Designing a minibinder against a bacterial sulfurtransferase

The site on this sulfurtransferase, from a Gammaproteobacteria bacterium, posed a mixed chemical problem. Methionines, an isoleucine and a proline offered greasy surface, but they lay among positively charged arginines and exposed backbone groups. A binder had to cover the nonpolar parts without stranding the polar ones away from water.

Target sequence: MVVSARGPELDADGHLADASEWSPALADAFAADAEIRLTPDHHAVIHAVRAFHTETGLAPPMRPLVRLVRERLGPRLGSSIALMRLFPSHRPNGTPRSVARIAGLPCPEGCR

Starting sequence of the 76-residue binder: PPEESGDEIIKRTKDAVKFVIEQFDENPKAAIDLIEMFLDDIKDIIKNKELSPEQKEILKEIFKLLKKILKEKKKQ

Folding the sequences together gives this model.
């Protein structure tokens, strides 16, 4: 478990340990750490993923993430290429992890 | 948010393809999965976006390249 002396508790992966402590300010802090400036498109994805987590208990890996975003937000955002542009990473499975971290959710299955 | 031009779509697509090829060996199963999703993304773009014939041909060539890469990598 990783604990920040000046902020909410983080888990061993560096994700928010308690999803109920998430806030837009915390999302901005995680995004800044990843050098991502959050736009309305980013916020739409984040809220869709948080709603999905409330419904299922899951942070979605890449294929479920793309499907979720396409179904709820449409094909413009709901594509792998679009999501990788919004949430860039250095690894093939890094985009869903980046989304989950900024959304205050645990690391998705298979995305370490 | 501003509407992307066809040239911006092509650049973004080429960048995504370059990334997955360069990072393939870091996680081959995830890279194959991404390539399959890129094939779907490109089909949707060609079907749904206002593109010139030249822009469509570029995307079709990228699609063919990805299909070839996928076939070769699944043999390994």
């Amino acid at each position: 478990m990783v604990v920040s002396a000046r902020g909410p508790e983080l888990d061993a992966d560096g994700h928010l340990a308690d999803a109920s402590e998430w806030s837009p300010a915390l999302a901005d802090a995680f995004a800044a750490d990843a050098e991502i400036r959050l736009t309305p498109d980013h916020h739409a994805v984040i809220h869709a993923v948080r709603a999905f987590h409330t419904e299922t208990g899951l942070a979605p890996p890449m294929r479920p993430l793309v499907r979720l975003v396409r179904e709820r937000l449409g094909p413009r955002l709901g594509s792998s290429i679009a999501l990788m542009r919004l949430f860039p990473s250095h690894r093939p499975n890094g985009t869903p992890r980046s989304v989950a971290r900024i959304a205050g959710l645990p690391c998705p299955e298979g995305c370490r | 948010p501003p509407e992307e031009s066809g040239d911006e779509i092509i650049k973004r697509t080429k960048d995504a393809v370059k990334f997955v090829i360069e990072q393939f060996d870091e996680n081959p199963k995830a890279a194959i999965d991404l390539i399959e999703m890129f094939l779907d993304d490109i089909k949707d773009i060609i079907k749904n976006k206002e593109l010139s014939p030249e822009q469509k041909e570029i995307l079709k060539e990228i699609f063919k390249l990805l299909k070839k890469i996928l076939k070769e990598k699944k043999k390994q």

The structures and every gain or loss in binding described here were computed, and none was checked by measurement.

In the starting model, the binder's first helix lay against the target's Ile81 and its loop from Ser89 to Pro92. The second helix set Leu34, Met37 and Phe38 against a patch formed by the target's Met62, Ile81 and Met84, with acidic side chains alongside. Each mutant was compared with the parent sequence, meaning the best design up to that point. Changes always refer to binder residues.

Mutant 1. Ala30→Tyr was predicted to weaken binding. The alanine, in the second helix, had rested against the target's Pro92 and Asn93. With tyrosine there, the complex could not be modelled with confidence. A rigid aromatic ring may have been too much to fit beside that loop, and the change was dropped.

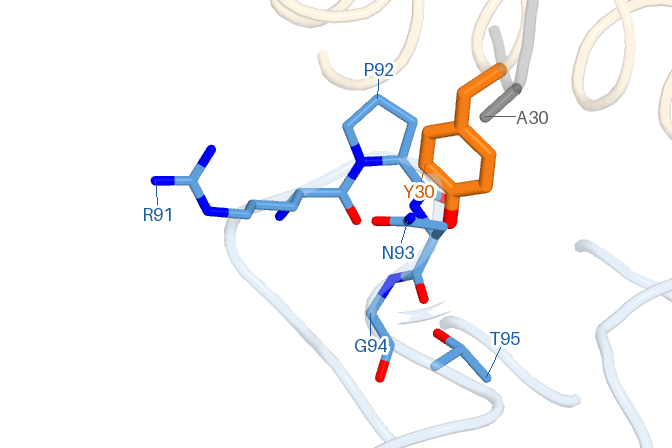
Ala30→Tyr laid onto the parent's pose near the target's Pro92 and Asn93, with the old side chain in gray, the new one in orange and target residues in blue. Only one of the repeated predictions is pictured each time, with dashes for its possible hydrogen bonds; a bond that most other predictions lack is treated as absent in the text.

Mutant 2. Together, Pro1→Tyr, Thr13→Val and Leu34→Ser lowered the predicted binding strength. Pro1, at the binder's tip, had only grazed the target's Asp41 and Arg76, while Thr13 in the first helix had touched Ile81. Leu34 had spanned the target's Met62, Met84 and Pro92. No reliable pose emerged. A small polar serine in that greasy spot was a plausible culprit, though the three effects could not be separated.

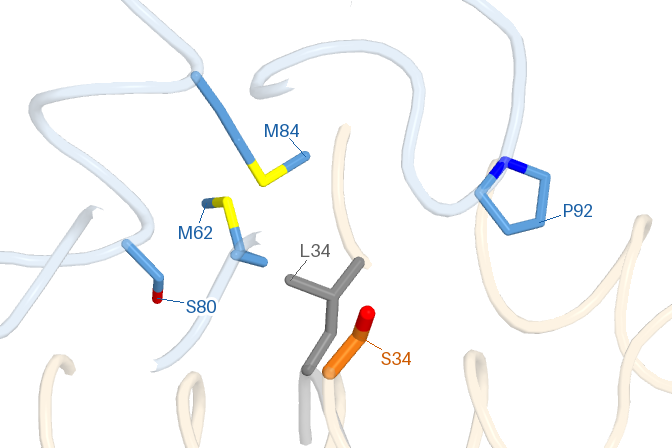
Leu34→Ser with the target's Met62, Ser80, Met84 and Pro92.

Mutant 3. The combination of Ala16→Leu, Leu34→Trp and Met37→Ser was predicted to weaken binding sharply. Ala16 had sat against the target's Ile81, Leu34 against the methionine patch, and Met37 against Met62, Arg63 and Ser80. The mutant had no trustworthy placement. Enlarging two side chains while shrinking a third may have spoiled the fit between the surfaces.

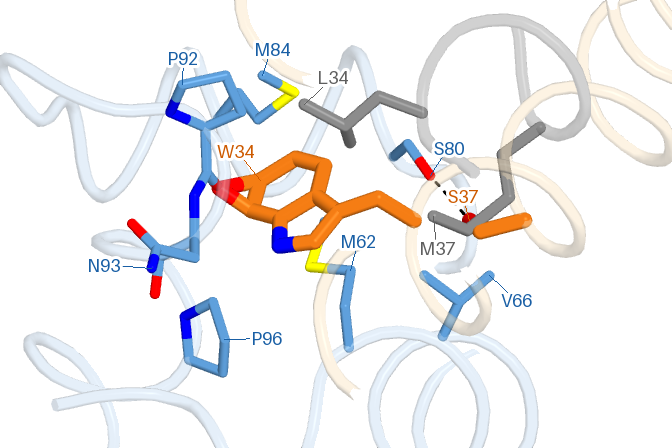
Leu34→Trp and Met37→Ser near the target's Met62, Val66, Met84 and Pro92.

Mutant 4. Gln23→Arg was predicted to strengthen binding. The glutamine, in the first helix, had simply leaned on the target's Pro92. Arginine kept that contact and added a hydrogen bond to the backbone of His90. Its long side chain, tipped with hydrogen-bond donors, seemed well suited to reaching an exposed loop carbonyl. This mutant became the parent sequence.

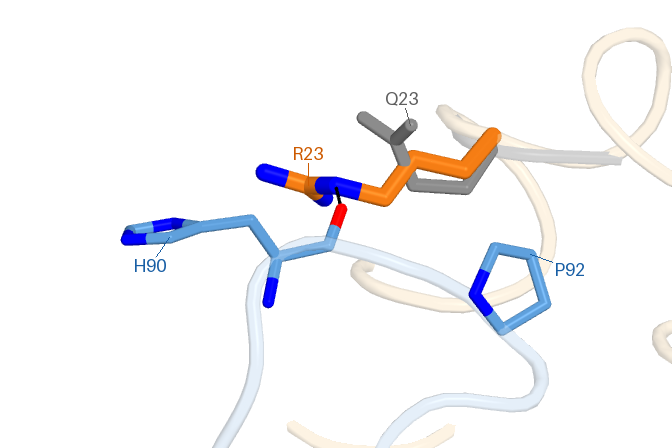
Gln23→Arg beside the target's His90 and Pro92.

Mutant 5. With Phe19→Leu, Ala30→Gln and Met37→Leu, predicted binding fell steeply. Phe19, in the first helix, had covered the target's Met84 and the stretch from Ser89 to Pro92, whereas leucine reached only His90, Arg91 and Pro92. Gln30 formed hydrogen bonds to the target's Asn93 and the backbone of Gly110. Leu37 traded Met62 for Val66, and the unchanged Leu34 lost Met84. The new hydrogen bonds apparently did not make up for the poorer coverage of both target methionines.

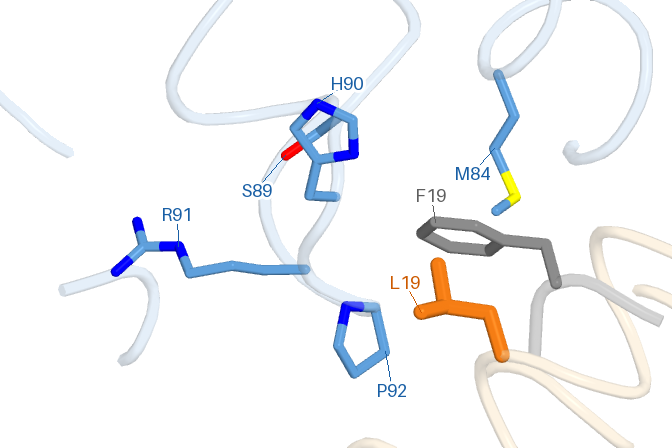
Phe19→Leu with the target's Met84 and its loop from Ser89 to Pro92.

Mutant 6. On its own, Phe19→Leu was predicted to weaken binding. Of the target residues the ring had covered, leucine retained only His90. The binder's Ala16 picked up the target's Met84, but Ala30 lost Asn93. In this parent sequence, the broad aromatic face probably filled the space along the loop better than a smaller, branched side chain could. The phenylalanine stayed.

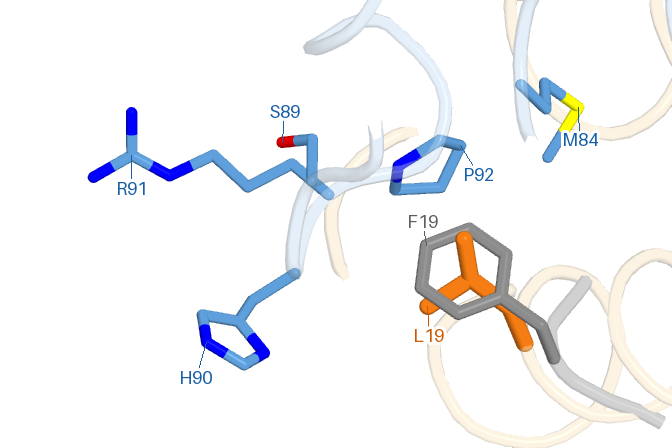
Phe19→Leu as a single change, near the target's Met84, His90, Arg91 and Pro92.

Mutant 7. Phe38→Tyr brought a large predicted loss of binding. The phenylalanine, in the second helix, had nestled against the target's Ser80, Ile81 and Met84, and the tyrosine version yielded no dependable complex. The only difference was a hydroxyl group, which suggested that this spot lacked either the room or a hydrogen-bond partner for it.

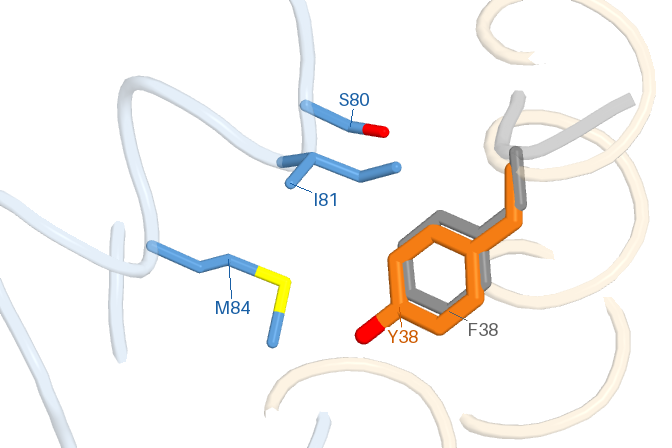
Phe38→Tyr against the target's Ser80, Ile81 and Met84.

Mutant 8. Asp33→Trp was expected to weaken binding severely. The aspartate had formed a salt bridge from the second helix to the target's Arg63. Tryptophan removed the negative charge and added a bulky ring system, and the binder could no longer be placed with confidence. Either the lost charge pair or crowding could have been responsible.

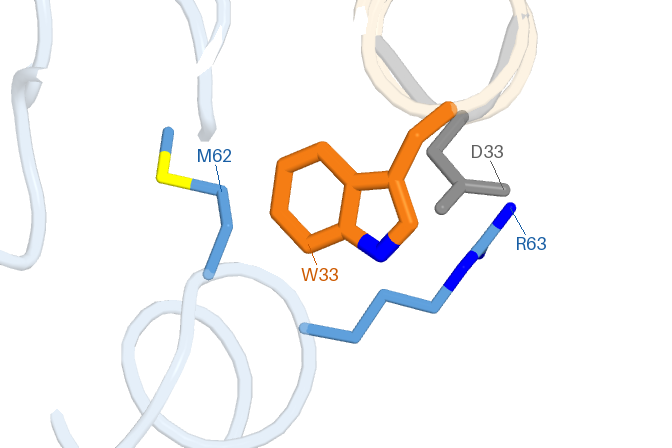
Asp33→Trp laid onto the parent's pose beside the target's Met62 and Arg63.

Mutant 9. Phe19→Leu, Arg23→His and Asp41→Glu were jointly predicted to strengthen binding. Leu19 only brushed the target loop, but His23 kept the hydrogen bond to the backbone of His90 and lay against both His90 and Pro92. In the second helix, Glu41 preserved the aspartate's hydrogen bonds to the target's Ser80 and to the backbone of Ser80 and Ile81, while its packing moved from Ile81 to Ser80. Such backbone NH groups at the start of a helix are natural partners for a carboxylate.

Elsewhere, the binder's Arg12, Ala16 and Met37 gained contacts with the target's Ala82, Met84 and Val66, respectively, and Phe38 lost Ser80. Since Leu19 had been unfavorable alone, the other changes presumably compensated for it or altered its setting. All three were carried into the new parent sequence.

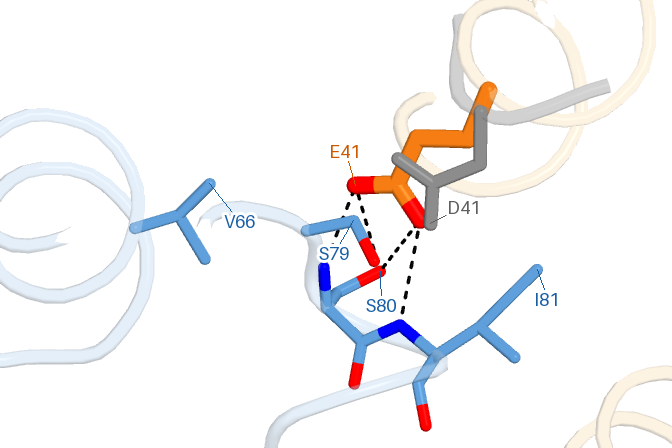
Asp41→Glu with the target's Val66, Ser79, Ser80 and Ile81.

Mutant 10. Leu34→Ala reduced the predicted affinity. Leucine had touched the target's Met62, Met84 and Pro92, and alanine held no lasting contact with any target residue. This single change isolated the leucine's contribution, and the likely explanation was that a methyl group could not reach across the nonpolar patch.

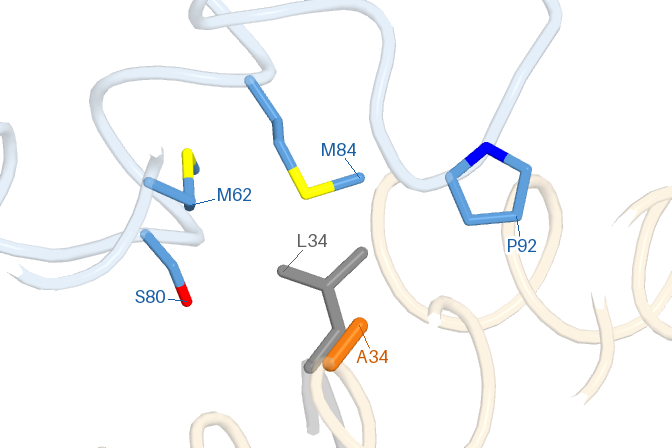
Leu34→Ala facing the target's Met62, Met84 and Pro92.

Mutant 11. Glu4→Pro was predicted to strengthen binding greatly. Neither residue, in the loop before the first helix, made a persistent contact with the target, and the binder's Arg12 even lost its contacts with the target's Ile81 and Ala82. The contacts therefore did not explain the gain. Proline restricts backbone motion and might have steadied this end of the binder, but that was conjecture. The mutant became the parent sequence.

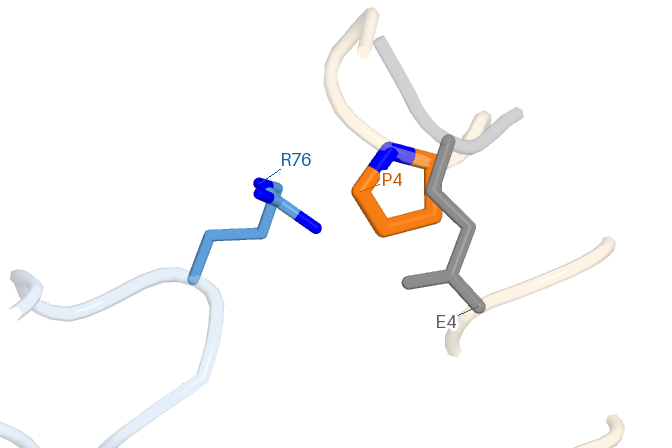
Glu4→Pro, shown with the target's Arg76.

Mutant 12. Ala30→Gln left predicted binding essentially unchanged. Both side chains touched the target's Asn93. The binder's Leu19 gained contacts with the target's Arg91 and Pro92, and Val20 with Pro92, while Ala16, His23 and Ala31 each gave up some packing. These shifts appeared to cancel out. A flexible glutamine seemed to fit where the tyrosine had not, but it offered no advantage, so alanine stayed.

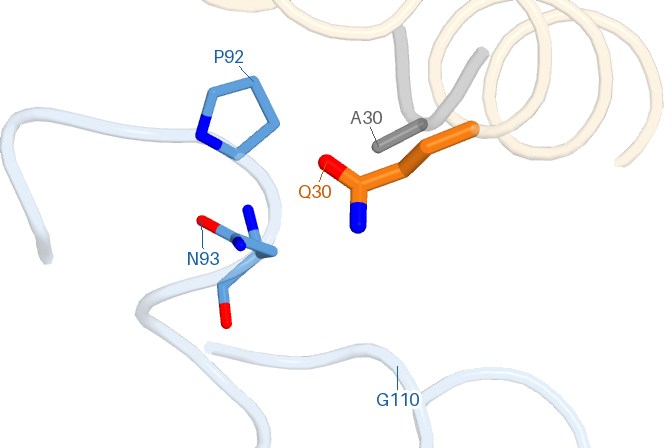
Ala30→Gln near the target's Pro92, Asn93 and Gly110.

Mutant 13. Arg12→Lys, Glu26→Gln and Asp44→Phe were together predicted to weaken binding greatly. Lys12 still touched the target's Arg85, without the close approach of like charges seen with arginine. Gln26, like the glutamate before it, only skimmed the target loop around His90. Phe44, in the second helix, replaced a salt bridge to the target's Arg70 with a glancing contact. The binder also shifted, and Asp33 lost its salt bridge to the target's Arg63. Losing two charge pairs was a reasonable explanation, though no single change could be blamed.

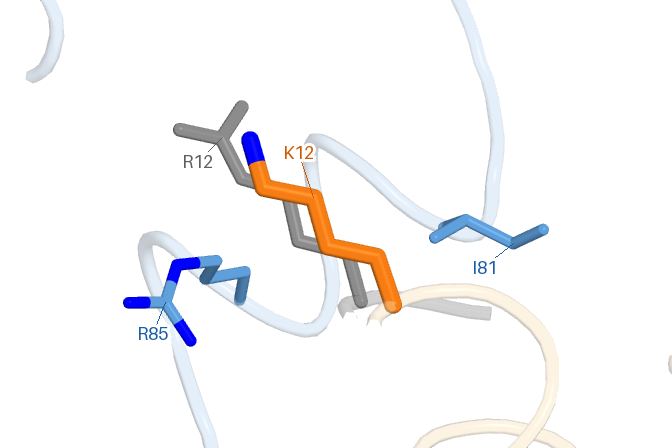
Arg12→Lys beside the target's Ile81 and Arg85.

Mutant 14. For Glu41→Gln, the prediction was much weaker binding. Glutamate had hydrogen-bonded to the target's Ser80 and to the backbone of Ser80 and Ile81, and without it no convincing pose was found. Glutamine is nearly the same size, but it is neutral and replaces one accepting oxygen with a donating NH2. That pointed to the carboxylate itself as the feature this site favored.

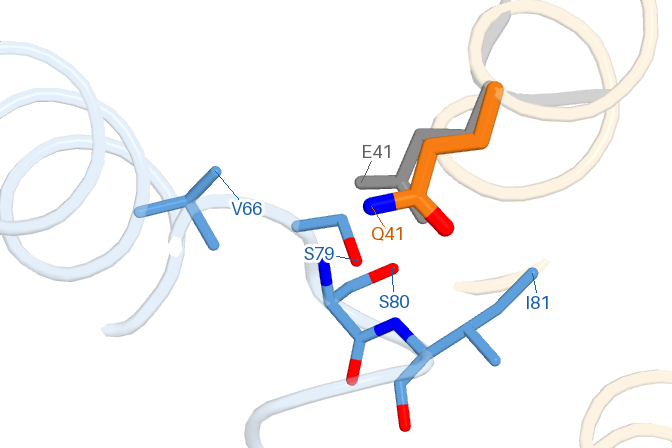
Glu41→Gln laid onto the parent's pose near the target's Ser79, Ser80 and Ile81.

Mutant 15. A large drop in predicted binding followed Leu19→Gly, His23→Phe and Glu41→Asp. Glycine gave up leucine's light contacts and may also have destabilized the first helix. Phe23 still touched the target's His90 but lost the backbone hydrogen bond and the contact with Pro92. Asp41 kept the hydrogen bonds to the target's Ser80 and Ile81. The binder's Phe38 regained Ser80, but Ala16, Ala30 and Leu34 lost the target's Met84, Asn93 and Pro92, respectively. A looser hold on the loop seemed a likelier cause than the shorter acid.

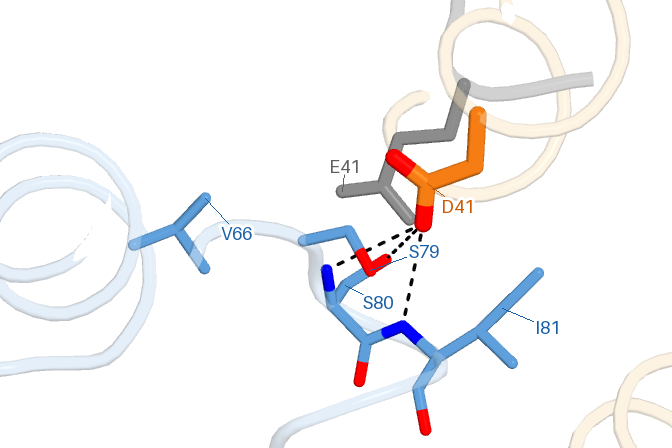
Glu41→Asp with the target's Val66, Ser79, Ser80 and Ile81.

Mutant 16. Asp15→Arg made no appreciable difference to predicted binding. Neither side chain at this first-helix position engaged the target consistently, although the neighboring Ala16 lost its contact with the target's Ile81. Reversing a charge outside the interface appeared to matter little, and the change was not kept.

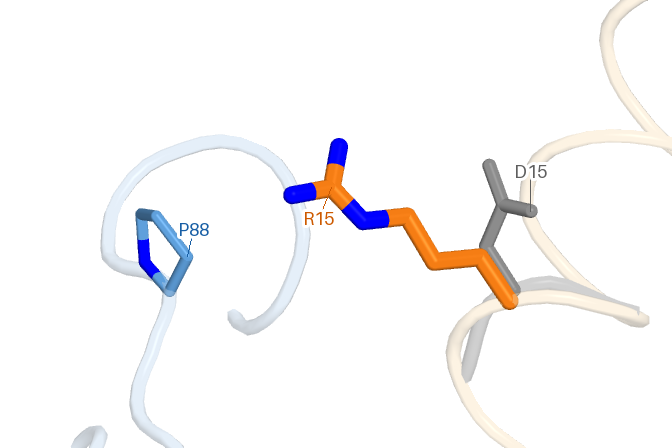
Asp15→Arg, shown with the target's Pro88.

Mutant 17. With Pro1→Val, predicted binding held about level. Proline and valine both rested against the target's Arg76, so one small nonpolar side chain seemed to serve as well as another at the binder's tip. The parent sequence was retained.

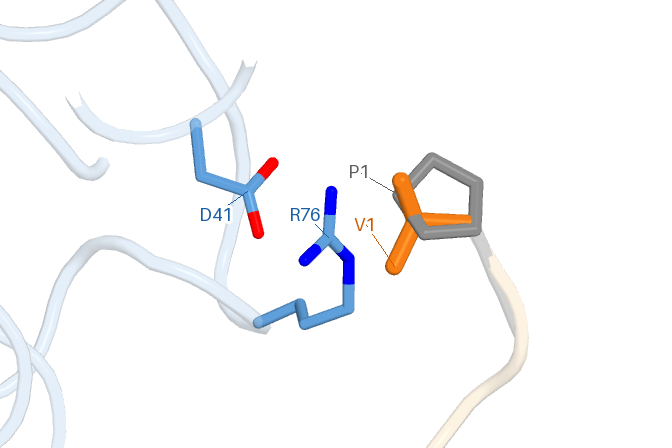
Pro1→Val near the target's Asp41 and Arg76.

The best design overall was mutant 11, which differed from the start by Glu4→Pro, Phe19→Leu, Gln23→His and Asp41→Glu. Its interface was modelled with confidence, and it was predicted to bind far more strongly than the starting design.

Final sequence: PPEPSGDEIIKRTKDAVKLVIEHFDENPKAAIDLIEMFLDEIKDIIKNKELSPEQKEILKEIFKLLKKILKEKKKQ

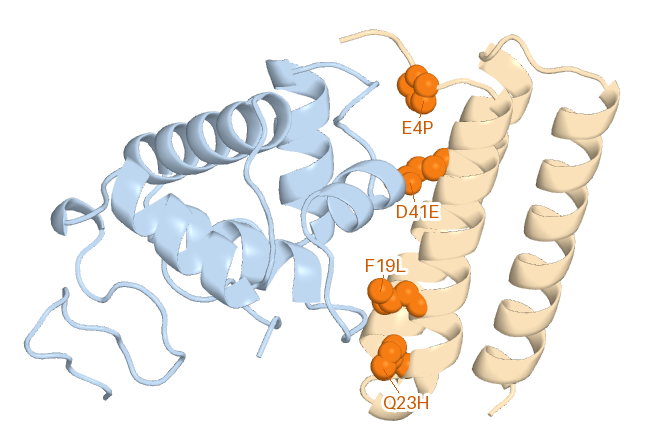
The final complex, with the target in pale blue, the binder in pale orange and the side chains that differ from the start as orange spheres.

For this target, the predictions favored a nonpolar center on the binder's second helix, with Leu34 spanning the target's Met62, Met84 and Pro92, and Phe38 against Ile81 and Met84. Met37 completed that surface, though it was never changed alone. Around this center they favored a carboxylate at binder position 41 for the target's Ser80 and Ile81, and acids facing its arginines: Asp33 and Glu36 for Arg63, and Asp44 for Arg70. The evidence among these was most direct for positions 41 and 33.

On the first helix, they favored a side chain at position 23, histidine or arginine, able to hydrogen-bond to the backbone of the target's His90. The preference at position 19 depended on the other changes present, and proline at position 4 was favored for reasons the contacts did not reveal. The predictions argued against trimming Leu34, adding a hydroxyl to Phe38, placing large aromatic rings at positions 30 or 33, and removing the charge at position 41.